An aspartate on a loop of the target, a CBS domain-containing protein from Actinomycetes, marks one edge of this binding site. It lies near an arginine, and beyond the pair stretches a surface of leucines and valines dotted with more aspartates.

Target sequence: MTTARELMTSPAQCLSPDDTLVDAAKQLAQHDVGSMPVLENGRLVGVLTDRDIVVNGIAKGVDPASCSVRDVATRDVVCVDVDDDASVVAKVLADNQIRRVPVLDGDEVVGIVAQADVAVQMDVSTVGETVGAISEE

Starting nanobody: QLQLVESGGGLVQAGGSMRLSCAASGSIYYFAMGWHRQAPGKQRELVAAIKLEGTNYDDSVKGRFTISRDNTKNTVYLQMNSLKVEDTAVYYCARSYGINSPPGYWGQGTQVTVSS

A model of the two together, with the target as the first chain:
Amino acid sequence: MTTARELMTSPAQCLSPDDTLVDAAKQLAQHDVGSMPVLENGRLVGVLTDRDIVVNGIAKGVDPASCSVRDVATRDVVCVDVDDDASVVAKVLADNQIRRVPVLDGDEVVGIVAQADVAVQMDVSTVGETVGAISEE
Amino acid sequence: QLQLVESGGGLVQAGGSMRLSCAASGSIYYFAMGWHRQAPGKQRELVAAIKLEGTNYDDSVKGRFTISRDNTKNTVYLQMNSLKVEDTAVYYCARSYGINSPPGYWGQGTQVTVSS
Repeated sequence: MTTARELMTSPAQCLSPDDTLVDAAKQLAQHDVGSMPVLENGRLVGVLTDRDIVVNGIAKGVDPASCSVRDVATRDVVCVDVDDDASVVAKVLADNQIRRVPVLDGDEVVGIVAQADVAVQMDVSTVGETVGAISEE
Repeated sequence: QLQLVESGGGLVQAGGSMRLSCAASGSIYYFAMGWHRQAPGKQRELVAAIKLEGTNYDDSVKGRFTISRDNTKNTVYLQMNSLKVEDTAVYYCARSYGINSPPGYWGQGTQVTVSS
């Protein structure tokens, strides 16, 4: 069984709650991602998306050069465990309409699984099943 | 994999109190933990849920039931006060990825019977 441990990218690229929205936007752009976990003193305290910056920051008239990640980030974080099966991770991503999910080993963030990581694994499994079915005729 | 073990159920008189416990074999800190119940002939329903951001209760139990957790013991509790006959059900502990998400893991359940 393929698990989140095998799917994840490590280490997780993370933001500080004290980063400005400009700093966060630069990090999102640099890593070509739509979201990043927010860590404070080694603990996961939130997630920030490019949508959060636009909708909860800029649209509300904040100055992104002085407004902090702490003030805008989503605190209700959806996570998975390193031992969660790939199919469970896929369902979590779909059910929560998110493209990236932090991976926990106990209370520690150890990686991130993106939707693309799961899609690649499913493509490999689908090819194996198709080859098996074809061999019967 | 993650196991959830409920304890504390049994027979109690109406108006009485009971505390359920659910021990998890892994961390609960970043997850939603919940209690669900299924009465005879009814659908399983969420009773109470807890996550870092807060708690949620079904309207039928507000003010009478309290959900709490001990993250160092990976244990979640349901304190049930002022019990009514209609609280009779099998109570299930569950771990979910969010308060509004379907549970990923379930306990075996513990029977609570409230006698009049």

Residues are numbered sequentially along each chain, not by an antibody scheme. All structures and binding outcomes here come from computer prediction, not measurement.

At the start, the nanobody's CDR1 loop lies against target R43, L44, L104 and that aspartate, D107. CDR2 sits by target D76, and CDR3 reaches target D84, V88 and V92. Each mutant is built on, and ranked against, the best variant so far, called the working design.

## Position 31

How does the swap F31→L in CDR1 affect binding?

Result: Predicted binding is reduced, and F31 stays. The phenylalanine rests against target V80, D81 and L104. The mutant cannot be placed reliably, so it is only an inference that the smaller leucine fills this patch less well.

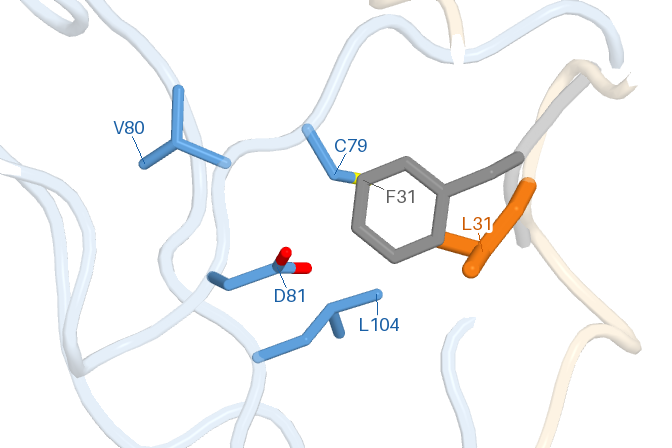
F31→L near target C79, V80, D81 and L104, with the old side chain gray, the new one orange and target residues blue. Only one of the repeated predictions is pictured each time, with dashes for its possible hydrogen bonds; a bond that most other predictions lack is treated as absent in the text.

## Position 29

What follows from Y29→R in CDR1?

Result: Computed binding goes up sharply, and this mutant becomes the working design. Tyrosine touched target D107 and hydrogen-bonded to target R43, whereas arginine forms a salt bridge with D107. That pairing apparently outweighs both the nearby positive charge of R43 and a lost hydrogen bond from binder K51 to the target V77 backbone.

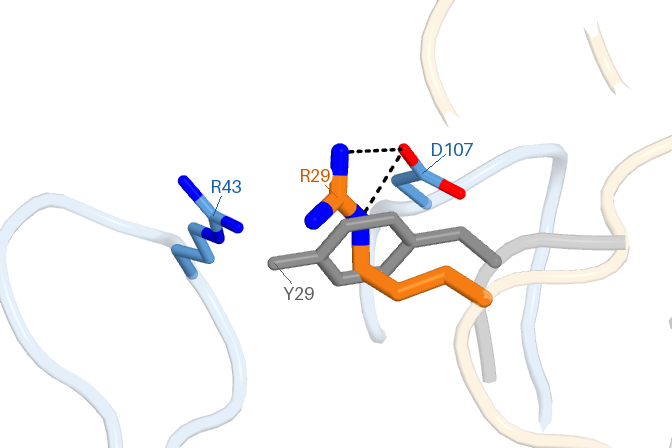
Y29→R beside target R43 and D107.

## Positions 30 and 100

What happens when Y30→R in CDR1 accompanies N100→M's neighbour in size, N100→H, in CDR3?

Result: The pair is predicted to be very damaging and is dropped. Y30 lay against target L44, L104 and D107 and hydrogen-bonded to the L44 backbone, while N100 only grazed target D95 and N96. The mutant has no dependable bound model, and neither swap can be blamed separately.

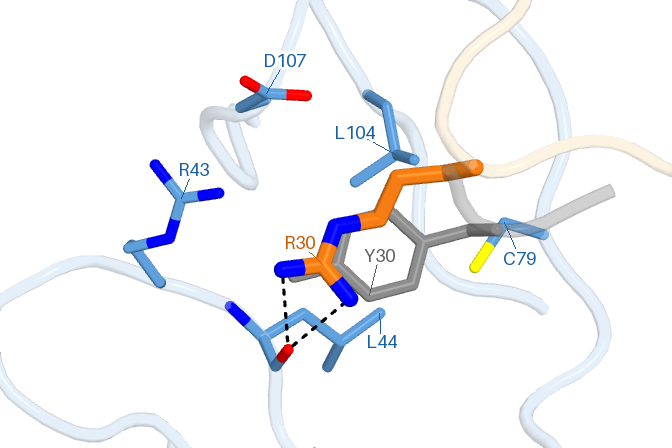
Y30→R among target R43, L44, C79, L104 and D107.

## Position 30

How does the single CDR1 swap Y30→L fare?

Result: It is predicted to weaken binding greatly, so Y30 remains. The mutant's placement is too uncertain to read contacts from. Leucine is hydrophobic, but its branched shape may be a poor substitute for a flat ring against target L44 and L104.

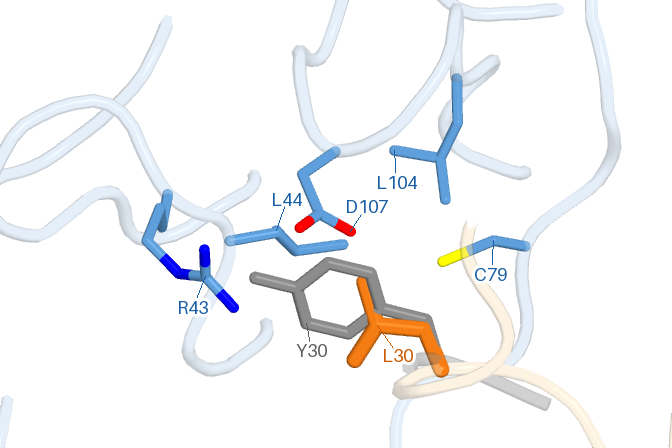
Y30→L with target L44, L104 and D107.

## Position 29

What does R29→K, an exchange of positive side chains in CDR1, do?

Result: This mutant is inferior by the score, and R29 is kept. Lysine still touches target D107 and sits near target R43, but the salt bridge disappears, as does a hydrogen bond from binder S101 to target N96. Arginine's longer, forked side chain probably reaches the carboxylate more easily.

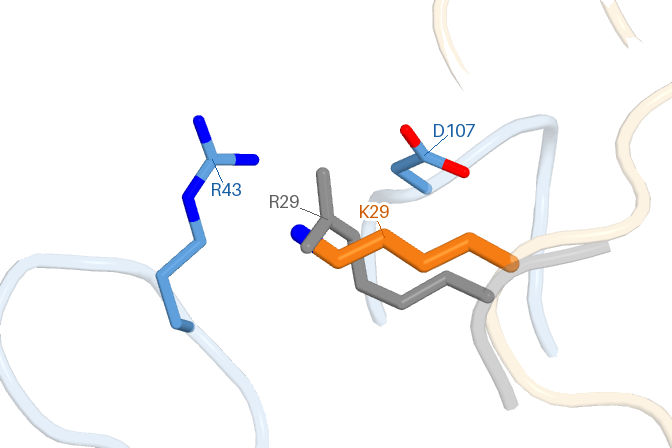
R29→K beside target R43 and D107.

## Position 100

What is the effect of N100→M in CDR3?

Result: Predicted binding is essentially unchanged, and the swap is not adopted. Asparagine only brushed target D95 and N96, and methionine finds no lasting partner, suggesting a peripheral position. Elsewhere, binder K51 gains contact with target D76, while binder S101 loses its hydrogen bond to N96.

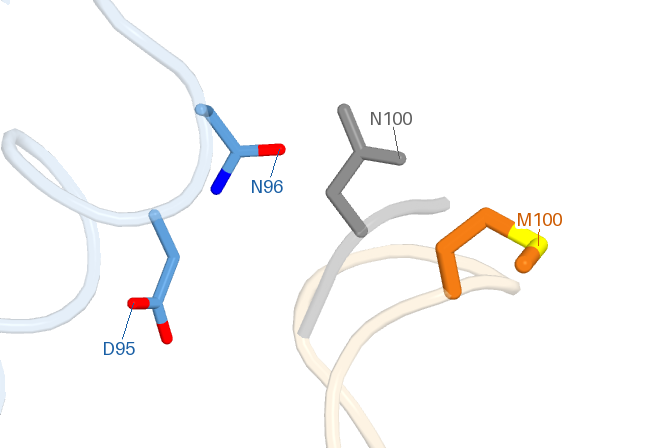
N100→M near target D95 and N96.

## Positions 54 and 98

How do G54→R in CDR2 and G98→K in CDR3 perform together?

Result: They are predicted to strengthen binding, and both enter the working design. R54 forms a salt bridge with target D76 where glycine had no stable contact. G98 skimmed target V78 and N96, and K98 merely skims N96.

Binder K51 also settles against D76 and regains its hydrogen bond to target V77, while binder F31 and R95 lose contacts with target D81 and binder Y97 eases off target D84. Added positive charge may suit this acidic surface, but the credit cannot be divided between the swaps.

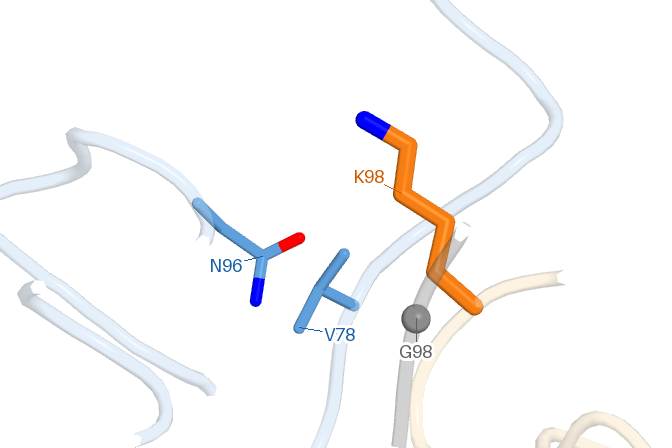
G98→K near target V78 and N96.

## Position 51

Where does K51→H in CDR2 rank?

Result: Computed binding goes down, so K51 stays. Histidine keeps the hydrogen bond to the target V77 backbone but gives up lysine's close contact and salt bridge with target D76. A shorter, mostly neutral side chain presumably serves that aspartate poorly, even though binder Y30 gains contact with target C79.

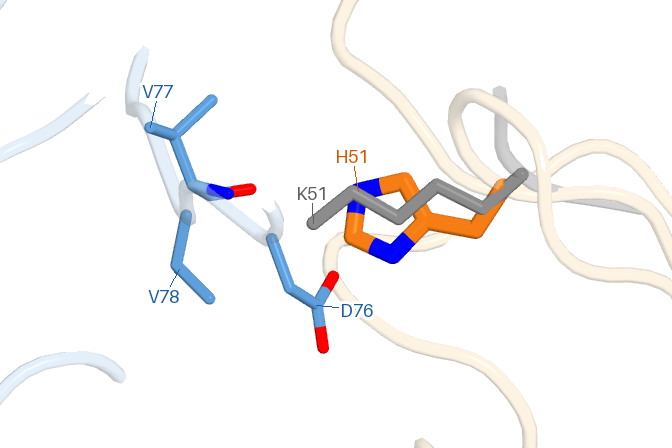
K51→H alongside target D76, V77 and V78.

## Positions 29 and 30

What comes of combining R29→S and Y30→L in CDR1?

Result: Predicted binding is greatly reduced, and neither swap is kept. Serine offers target D107 a hydrogen bond in place of a salt bridge. Leucine touches target L44, C79 and L104 but loses tyrosine's D107 contact and its bond to the L44 backbone. Binder R95 regains a salt bridge with target D81. Y30→L was already very damaging alone, so serine's share is unclear.

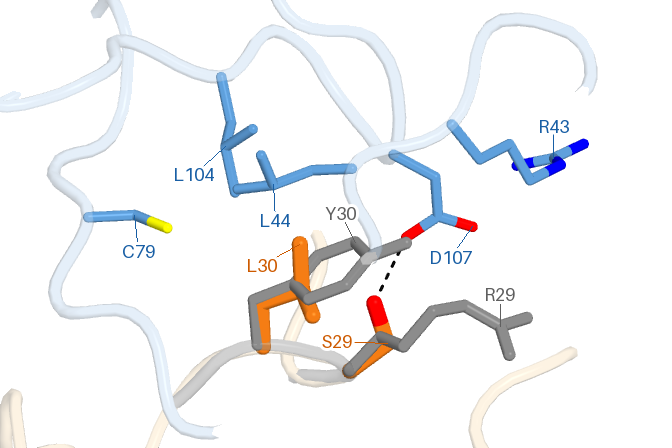
R29→S and Y30→L with target R43, L44, C79, L104 and D107.

## Position 54

What does reversing a CDR2 charge with R54→E do?

Result: The swap is predicted to be tolerated, with no clear gain, so the working design retains R54. A salt bridge with target D76 gives way to two neighbouring negative charges, and these contacts do not explain the even outcome. The bridge probably contributed little to the earlier paired gain.

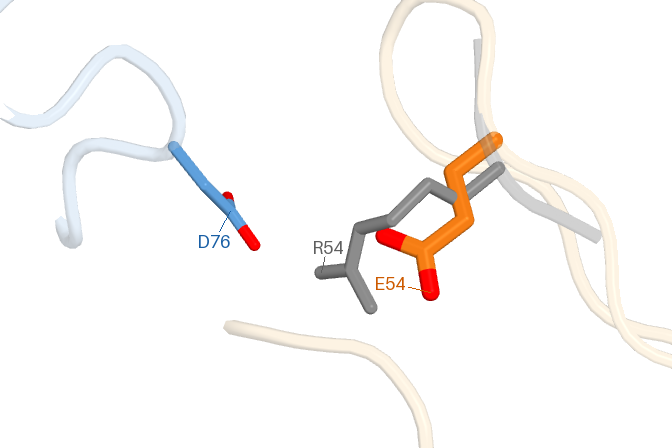
R54→E next to target D76.

## Position 30

How does the interface respond to Y30→D in CDR1?

Result: The swap is predicted to weaken binding and is set aside. Aspartate still touches target L104, but it loses target L44 and brings negative charge close to target D107. Binder R29 gives up its D107 salt bridge and bonds to the L44 backbone instead. Both repulsion and the missing ring may contribute.

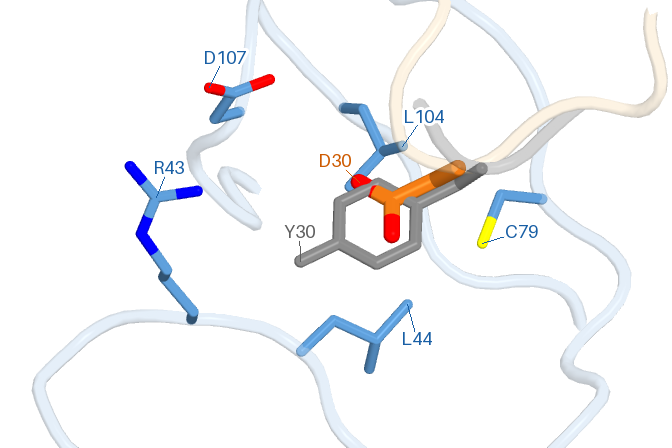
Y30→D among target R43, L44, L104 and D107.

## Position 27

What does S27→L in CDR1 mean for binding?

Result: Computed binding goes down steeply, and S27 remains. Serine touched target G106 and hydrogen-bonded to target D107. Leucine meets target G106 and L104 without that bond, while binder Y30 loses contact with D107 and binder F31 with L104. The extra bulk may unsettle the neighbouring rings.

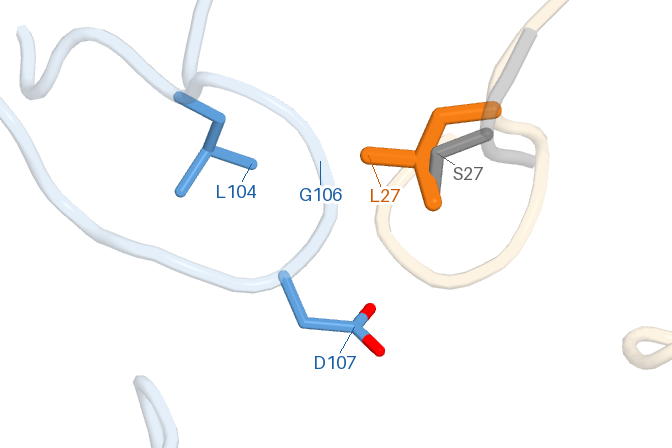
S27→L beside target L104, G106 and D107.

## Position 97

How does Y97→S in CDR3 compare with the working design?

Result: It is superior by the score and is carried forward. Tyrosine covered target V80, V88 and V92 and hydrogen-bonded to target D84, whereas serine bonds to target N96. Binder K98 now leans on target V78, and binder Y105 on D84 and V88. Removing the ring may let the rest of CDR3 sit closer.

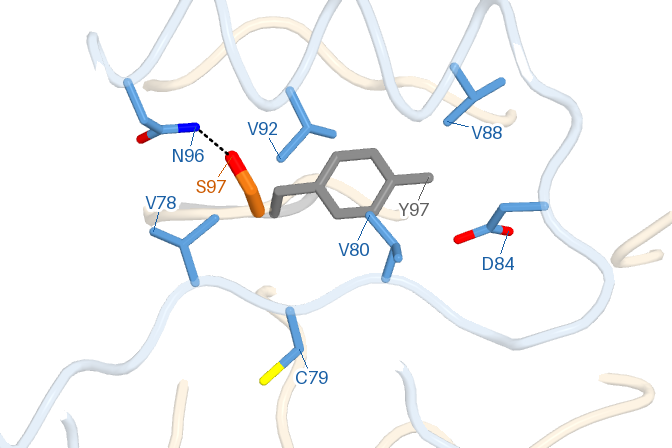
Y97→S with target V78, V80, D84, V88, V92 and N96.

## Position 30

What happens with Y30→H in CDR1?

Result: Predicted binding is about the same, and Y30 stays. Histidine holds on to target L44 and L104 but lacks the backbone hydrogen bond and the contact with target D107. Binder S27 also loses its bond to D107, and binder F31 its L104 contact. Set beside leucine and aspartate, histidine suggests that a flat ring matters more here than tyrosine's hydroxyl.

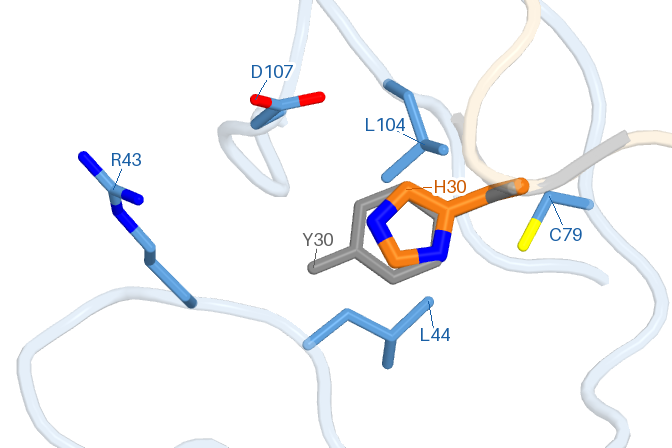
Y30→H near target L44, L104 and D107.

## Position 104

What does G104→L in the binder's CDR3 do?

Result: The swap is predicted to be advantageous and joins the working design. Glycine had no consistent partner, while leucine nestles against V88 and K91 on a target helix. It probably buries nonpolar surface on the valine and the lysine's hydrocarbon stem.

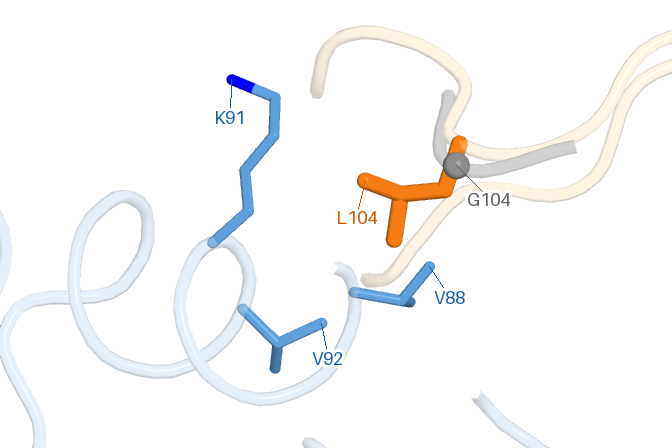
Binder G104→L beside target V88, K91 and V92.

## What this target wants from a binder

The highest-ranked design carries Y29→R, G54→R, Y97→S, G98→K and G104→L. Its predicted binding is far better than the start's, and its interface is modelled with confidence.

Final sequence: QLQLVESGGGLVQAGGSMRLSCAASGSIRYFAMGWHRQAPGKQRELVAAIKLERTNYDDSVKGRFTISRDNTKNTVYLQMNSLKVEDTAVYYCARSSKINSPPLYWGQGTQVTVSS

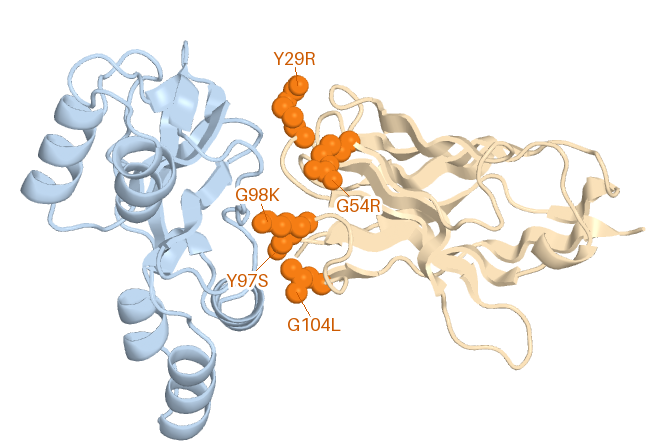
The final complex, with the target pale blue, the binder pale orange and side chains that differ from the start as orange spheres.

In CDR1, the predictions favor a small polar serine at 27 and arginine at 29, both facing target D107. They also favor aromatic rings at 30 and 31, over target L44, V80 and L104. In CDR2, lysine at 51 is preferred for pairing with target D76, while position 54 accepts either charge.

In CDR3, the predictions favor a small residue at 97 and a hydrophobic leucine at 104 against the target helix. In the final model, binder R95 forms a salt bridge with target D84, binder Y105 meets target D84 and V88, and binder K98 lies along target D76 and V78, though none of these was varied alone.

The predictions argue against bulk at binder position 27, non-aromatic replacements at 30 or 31, and swaps that sacrifice the salt bridges at 29 or 51.